# Side-chain choices in a minibinder for a bacterial DUF5615 protein

The target was a bacterial DUF5615 domain-containing protein.

Target sequence: MRLLLDECVPARLARALDGHEVRTVVQMGWSGVKNGQLLALAGGDFDALITVDQNLRYQRHEASLPLVVIVLEAHSNQLTALLRLVPELQATLAELGPRRFLRIPSAR

Starting binder sequence: SIIERIGARLNAEQLRRYERIVRNAPFFRKYGFSRAMFNRAMFDQFRRRLPFLSDEEIREVVRALQ

In silico complex, binder last:
């Protein structure tokens, strides 16, 4: 899949996402772009946006998202904490359902 | 339409990429892009993803999507 890492996601997380084409917001020249405009920019180039912004709420507006948005919810946004979520992230990416807004870890 | 004419001559993989970008155009309006920003962003997406289209073809499609 083509994956975009949001600006606040540690860039080194990309090396743990084997089997995907991974880019960062910085690599695309989209630093500082607001969330809504970032989604529009990303929608033509990427299959999913990976973010750490746990305050995002797209459940009501999921059908209007131009790409899949995945929120990584860890106790910190440091690389080591996010790496713990990679197994579930990879499993989710391998079998995406119809949902366009997802949190990892998933709800039980 | 120019959108349909260009689409009709693409193979299946090219068409999937083309339609994805075409389908993305309404989201630029939703998120408040100016006409100039729309043109630049759409042109850049087409050129990156669809290198088999000429720049003139891309300009025509972007104009039609405005």
């Amino acid at each position: 899949m083509r994956l975009l890492l949001d600006e606040c996601v540690p860039a080194r997380l990309a090396r743990a996402l084997d089997g995907h084409e991974v880019r960062t917001v910085v690599q695309m020249g989209w630093s500082g772009v607001k969330n809504g405009q970032l989604l529009a920019l990303a929608g033509g180039d990427f299959d999913a946006l990976i973010t750490v912004d746990q305050n995002l709420r797209y459940q009501r507006h999921e059908a209007s998202l131009p790409l899949v948005v995945i929120v990584l919810e860890a106790h910190s946004n440091q690389l080591t904490a996010l790496l713990r979520l990679v197994p579930e992230l990879q499993a989710t990416l391998a079998e995406l359902g119809p949902r366009r807004f997802l949190r990892i870890p998933s709800a039980r | 339409s120019i959108i349909e004419r260009i689409g009709a001559r693409l193979n299946a993989e090219q068409l999937r990429r083309y339609e994805r970008i075409v389908r993305n155009a309404p989201f630029f309006r939703k998120y408040g892009f100016s006409r100039a920003m729309f043109n630049r962003a759409m042109f850049d997406q087409f050129r990156r993803r669809l290198p088999f289209l000429s720049d003139e073809e891309i300009r025509e499609v972007v104009r039609a999507l405005q």

Every structure and outcome here was computed rather than measured, with each mutation judged by comparing predicted interfaces.

## Design 1: K30Y

The binder bearing K30Y was predicted to stick to the target less well than the starting sequence, which served as the first baseline. Lys30, in the binder's second helix, had formed a hydrogen bond with target Ser64. The variant could not be placed reliably, so its contacts were unknown. A rigid tyrosine ring may have been less able than a flexible lysine to reach that small polar partner. Lys30 stayed.

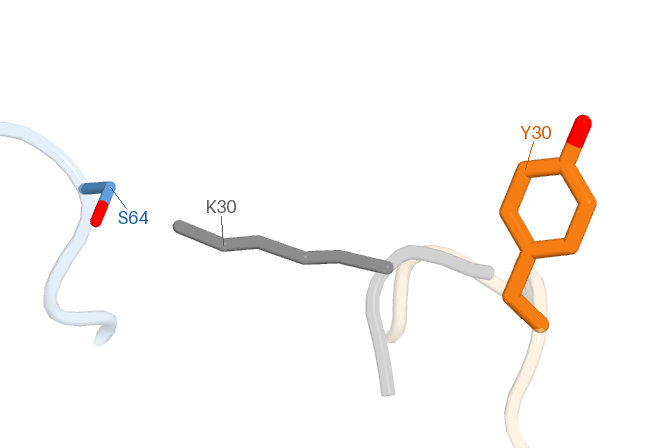
K30Y overlaid on the baseline pose near target Ser64, with the old side chain in gray, the new one in orange and the target in blue. Here and below, any dashes link polar atoms that lie close in one sampled model; the text counts only contacts that most of the models share.

## Design 2: N24S

When the binder carried N24S, its predicted affinity fell. Asn24, also in the binder's second helix, had hydrogen-bonded to the backbone of target Ala40 and rested against target Gly43. No dependable pose emerged with serine. Because a backbone partner has little freedom to move toward a side chain, serine was probably too short to preserve the bond, despite being polar. The mutation was dropped.

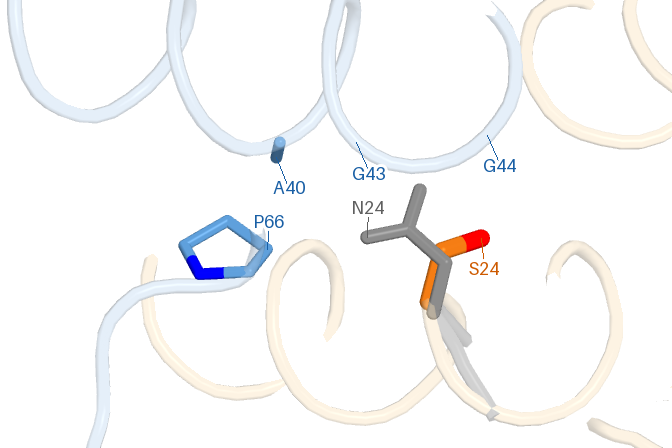
N24S overlaid on the baseline pose, with target Ala40, Gly43, Gly44 and Pro66.

## Design 3: Q45I

Predicted affinity with Q45I was greatly improved. In the binder's third helix, Gln45 had hydrogen-bonded to the backbone of target Leu41, whereas isoleucine only grazed target Leu41 and Gly44. Elsewhere, binder Arg49 gained a salt bridge with target Asp45, and binder Ile21 lost its contact with target Gly44.

Isoleucine's own contacts did not explain so large a gain. A small shift of the binder that favored the new charge pair was one possibility. This design became the baseline.

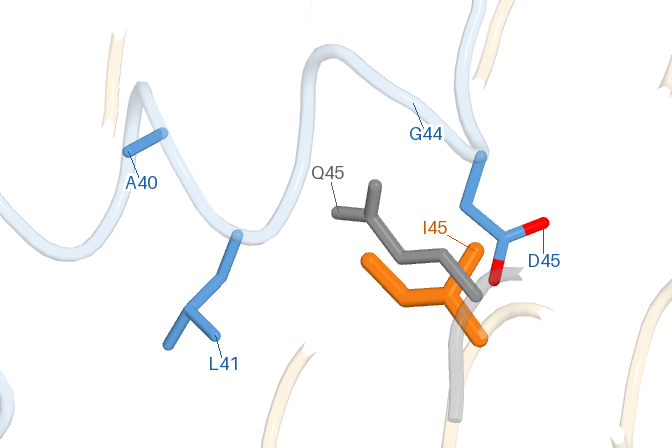
Q45I beside target Ala40, Leu41, Gly44 and Asp45.

## Design 4: K30I

Put simply, K30I made the modelled binder stick far less tightly. In the new baseline, binder Lys30 only brushed target Ser64, too faint a contact to explain the loss, and the variant's placement was uncertain. Like tyrosine, isoleucine removed a positive charge and a flexible chain, so either property may have mattered. The baseline kept its lysine.

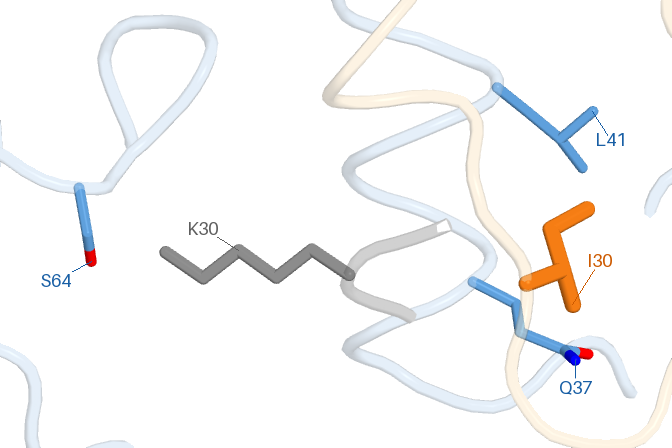
K30I superimposed on the baseline pose, with target Gln37, Leu41 and Ser64.

## Design 5: F33M

The F33M variant lost much of its predicted affinity. Phe33, in the loop between the binder's second and third helices, had lain against Gln37, Ala40 and Leu41 on a target helix. The methionine variant gave no trustworthy arrangement to inspect. Methionine is also hydrophobic, which suggested that this patch called for the breadth and rigidity of a ring as well. Phe33 was retained.

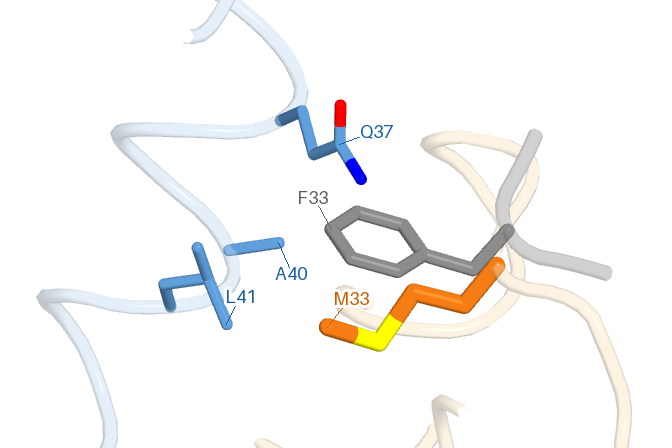
F33M with target Gln37, Ala40 and Leu41.

## Design 6: F27N

The binder bearing F27N was predicted to hold the target far more weakly than the baseline did. Phe27, in the binder's second helix, had leaned on target Pro66, a common pairing of an aromatic face with a proline ring. Where the variant sat was unclear, but a small polar asparagine would probably have covered that nonpolar surface poorly. The mutation was set aside.

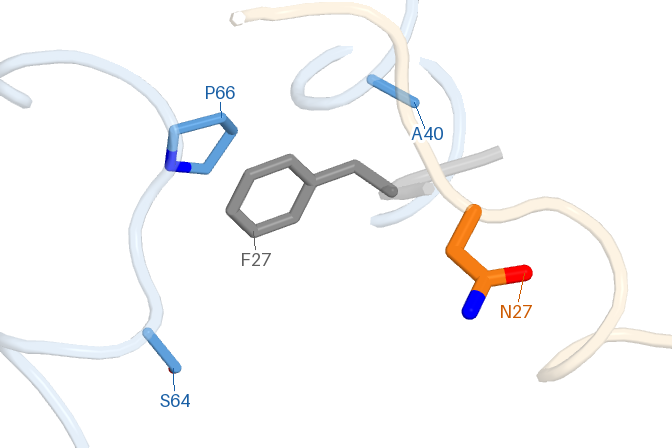
F27N placed on the baseline pose, near target Ala40, Ser64 and Pro66.

## Design 7: A41K

With A41K in the binder, computed affinity dropped sharply. Ala41, in the binder's third helix, had made only glancing contact with target Leu41, and the lysine variant could not be positioned with confidence. A long, charged chain may have crowded this leucine, which binder Phe33 also touched. A light contact therefore did not necessarily mean spare room. Alanine remained.

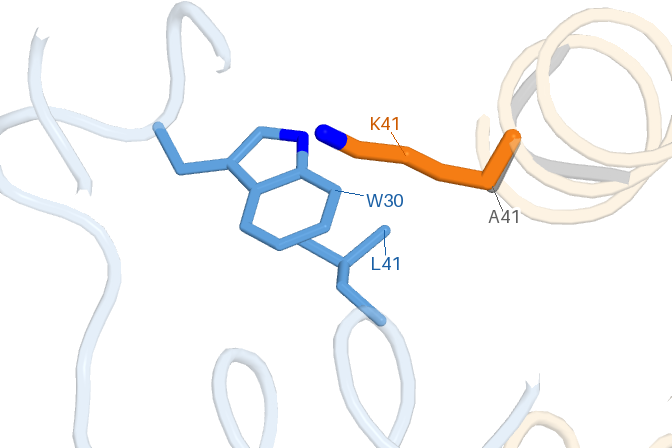
A41K overlaid on the baseline pose, beside target Trp30 and Leu41.

## Design 8: N24R

Predicted affinity with N24R was severely compromised. Binder Asn24 had bonded to the backbone of target Ala40 while nestling against target Gly43 and Gly44. Arginine's contacts could not be established. Since both the shorter serine and the much longer arginine fared worse, the site seemed to suit a polar group of asparagine's particular reach. The baseline was unchanged.

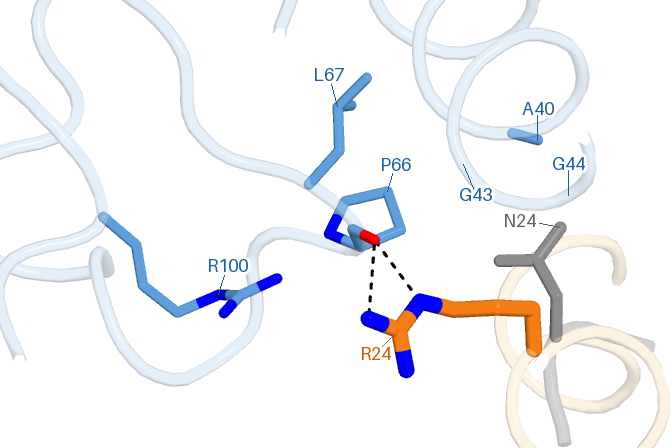
N24R among target Ala40, Gly43, Gly44, Pro66, Leu67 and Arg100.

## Design 9: R49P

In short, R49P was predicted to loosen the binder's hold greatly. Arg49, in the binder's third helix, had formed a salt bridge with target Asp45 and also lain against target Arg2, despite their like charges. No reliable complex was obtained for the variant. Proline removed the charge and, lacking a backbone amide hydrogen, may also have disrupted the helix, but this design could not separate those effects. Arg49 was kept.

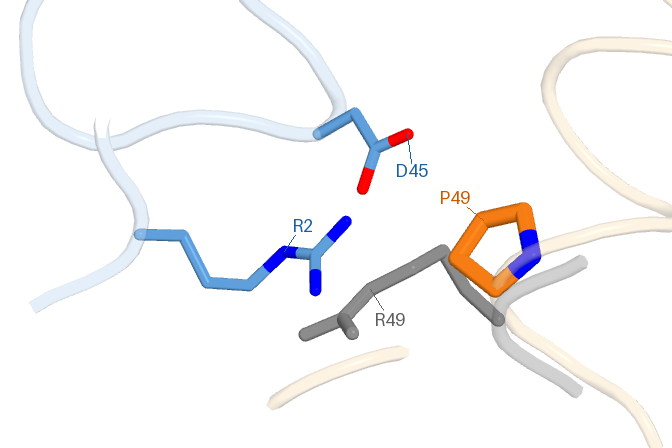
R49P superimposed on the baseline pose, with target Arg2 and Asp45.

## Design 10: R20K

The R20K variant gained predicted affinity. Arg20, in the binder's second helix, had hydrogen-bonded to the backbones of target Gly43 and Phe46, touched target Gly44 and formed a salt bridge with target Asp47. Lysine preserved all of these interactions and added packing against target Phe46.

Both side chains offer a positive charge and hydrogen-bond donors, well suited to backbone oxygens beside an acidic residue. Lysine's compact tip may simply have fitted this target loop better than arginine's broad one. R20K joined Q45I in the baseline.

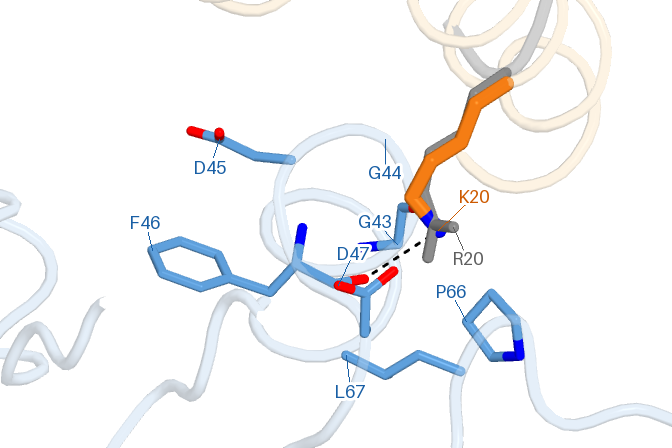
R20K beside target Gly43, Gly44, Asp45, Phe46 and Asp47.

## Design 11: K20W

The binder bearing K20W was expected to stick far worse than the baseline. The mutation removed the binder lysine that had engaged the backbones of target Gly43 and Phe46 and paired with target Asp47. The resulting pose was too uncertain to interpret. Tryptophan cannot form a salt bridge, and its bulky rings probably fitted the loop poorly. Lys20 stayed.

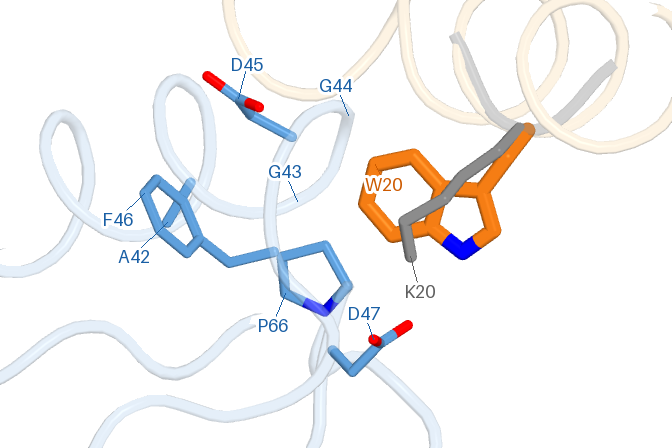
K20W placed on the baseline pose, with target residues Ala42 through Asp47 and Pro66.

## Design 12: R49N

Once the binder carried R49N, its modelled affinity declined. Asparagine hydrogen-bonded to target Arg2 and Asp45, replacing arginine's packing and its salt bridge to that aspartate. Binder Lys20 also lost its salt bridge with target Asp47 and its contact with target Gly44, against which binder Ile21 and Ile45 now settled. Binder Arg48 was no longer close to the like-charged target Arg2, but binder Arg17 came near it.

The new hydrogen bonds apparently did not repay the lost charge pairs, and the mutation was not carried forward.

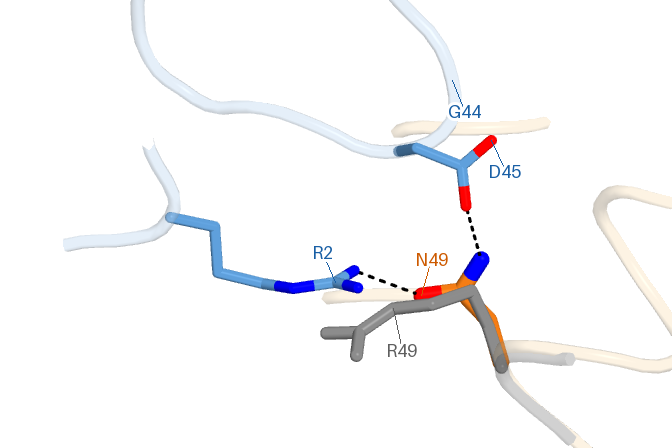
R49N with target Arg2, Gly44 and Asp45.

## Design 13: R49W

Computed affinity with R49W was badly compromised. Binder Arg49's salt bridge to target Asp45 was no longer possible, and no credible pose showed what tryptophan did in its place. An aromatic ring can stack against an arginine such as target Arg2, but the result suggested that neither this possibility nor bulk could substitute for the charge. The baseline stood.

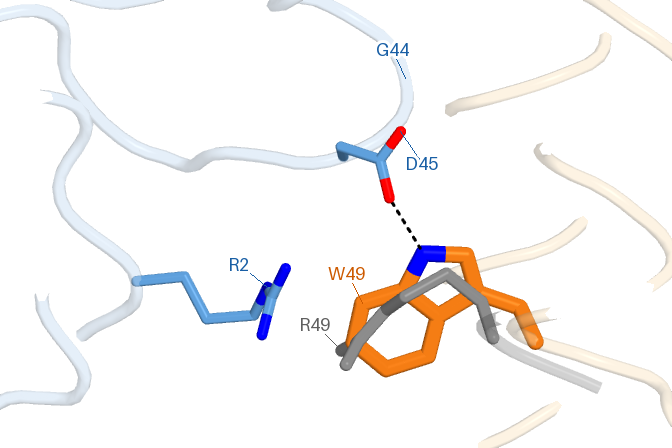
R49W near target Arg2, Gly44 and Asp45.

## Design 14: K20S

Simply stated, K20S left the binder with a much weaker predicted grip. Binder Lys20 had reached along target Gly43, Gly44 and Phe46 to pair with Asp47, while serine's contacts remained undetermined. Serine can form hydrogen bonds, but it is short and neutral. Taken with the tryptophan result, this pointed to a need for a positive charge on a long, slender chain. Lysine was retained.

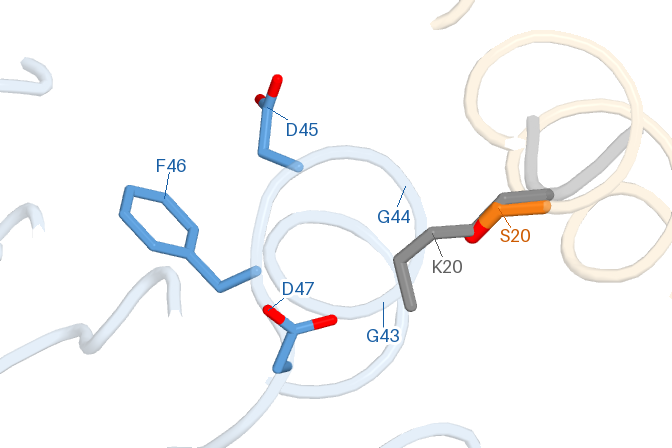
K20S alongside target residues Gly43 through Asp47.

## Design 15: R49V

The R49V variant lost a great deal of predicted affinity. Where binder Arg49 had lain against target Arg2 and paired with target Asp45, valine merely skimmed the aspartate. Binder Lys20 again lost its salt bridge with target Asp47, hinting that these charge pairs supported each other. Asparagine had been the least damaging replacement here, perhaps because it still offered hydrogen bonds to the target. Arg49 remained in the baseline.

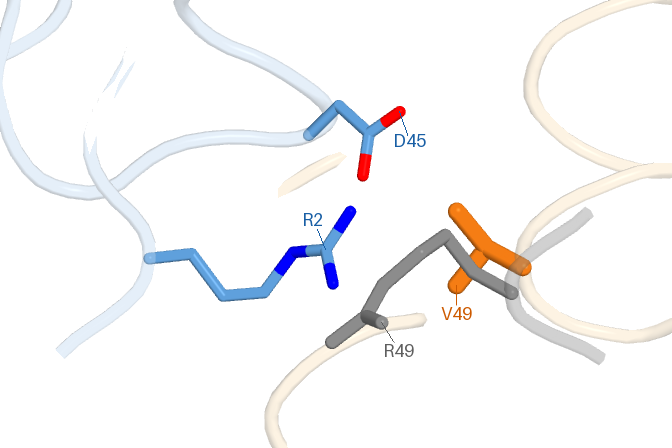
R49V beside target Arg2 and Asp45.

## Design 16: I45Q

The binder bearing I45Q was predicted to stick better than the baseline. Restoring glutamine exchanged isoleucine's faint contacts for a hydrogen bond to the backbone of target Leu41. Binder Ile21 regained its contact with target Gly44, and binder Tyr31 gained a hydrogen bond to the backbone of target Ser64 while losing its packing against target Gln37. Binder Arg48 also no longer sat near the like charge of target Arg2.

This reversed the mutation of design 3, yet both steps were favorable. The binders differed in having Arg20 then and Lys20 now, so the preference at position 45 may have depended on position 20, although variability in the predictions could also have contributed. This design became the baseline.

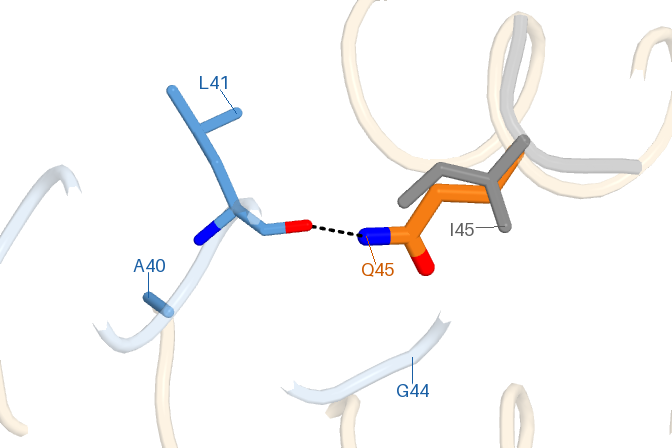
I45Q with target Ala40, Leu41 and Gly44.

## Design 17: K30I

When this baseline was given K30I, its predicted affinity fell steeply. Binder Lys30 had been resting against target Ser64, and once more the isoleucine variant had no well-defined placement. The repeated loss in a different background strengthened the inference that this position suited a flexible, charged residue better than a stiff, largely nonpolar one. The mutation was discarded.

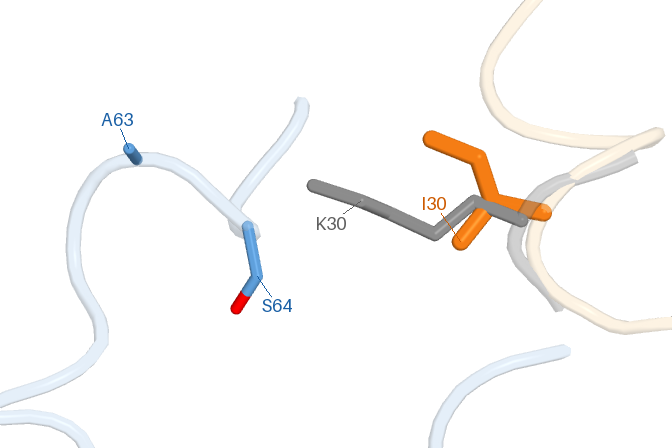
K30I overlaid on the baseline pose, next to target Ala63 and Ser64.

## Design 18: F33Q

Modelled affinity with F33Q was heavily reduced. Binder Phe33 had still covered target Gln37, Ala40 and Leu41, whereas the prediction left glutamine's position in doubt. Both a hydrophobic and a polar flexible chain had now fared poorly here, consistent with the flat ring being important for covering the target helix. Phe33 stayed.

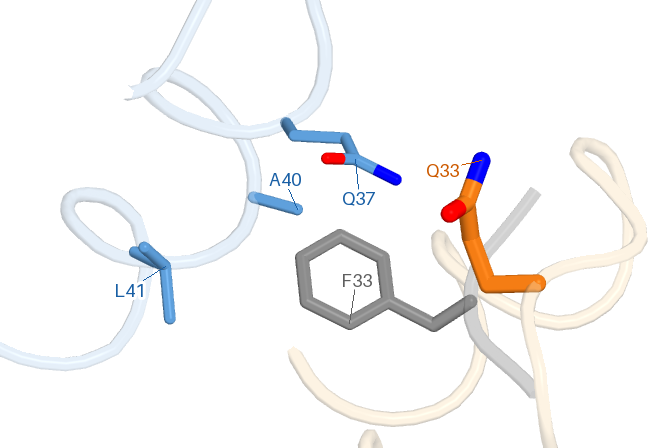
F33Q beside target Gln37, Ala40 and Leu41.

## The final design

Design 16 was the best overall, with a confidently modelled interface and far better predicted binding than the start. Because position 45 had returned to glutamine, R20K was its only difference from the starting binder.

Final binder sequence: SIIERIGARLNAEQLRRYEKIVRNAPFFRKYGFSRAMFNRAMFDQFRRRLPFLSDEEIREVVRALQ

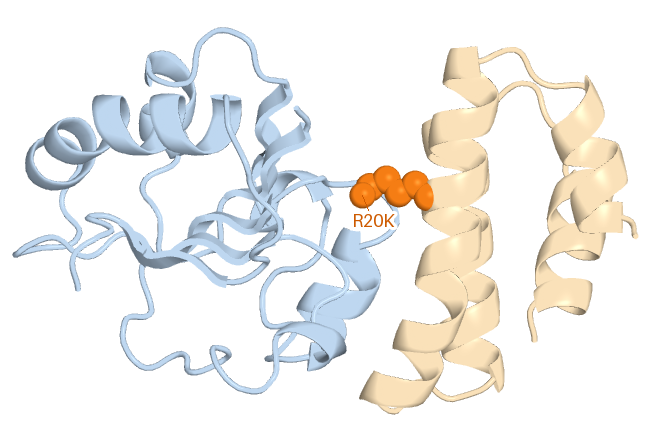
The whole final complex, with the target in pale blue, the binder in pale orange and the side chain changed by R20K as orange spheres.

## What this target wants from a binder

The predictions favored positive charges facing the target's acidic loop. Binder position 20 did best as lysine, which combined a salt bridge to target Asp47 with packing and a backbone hydrogen bond at target Phe46. Binder Arg48 and Arg49 both paired with target Asp45, and Arg49 outperformed every replacement tried despite lying near target Arg2.

They also favored aromatic cover for the target's nonpolar surfaces, with binder Phe33 over target Gln37, Ala40 and Leu41, and binder Phe27 over target Ser64, Leu65 and Pro66. Binder Ile21, Phe28 and Tyr31 extended the packing, although they, like Arg48, were never varied.

Neutral amides suited the target's backbone, with binder Asn24 bonding to target Ala40 and binder Gln45 to target Leu41. The preference for Gln45 was conditional, appearing only alongside Lys20. Binder position 30 was best left as lysine, and position 41 as a small alanine.

The changes to avoid, according to the predictions, were removing the binder's positive charge at 20, 30 or 49, giving up the ring at 27 or 33, shortening or greatly lengthening Asn24, and placing a long, charged side chain at 41.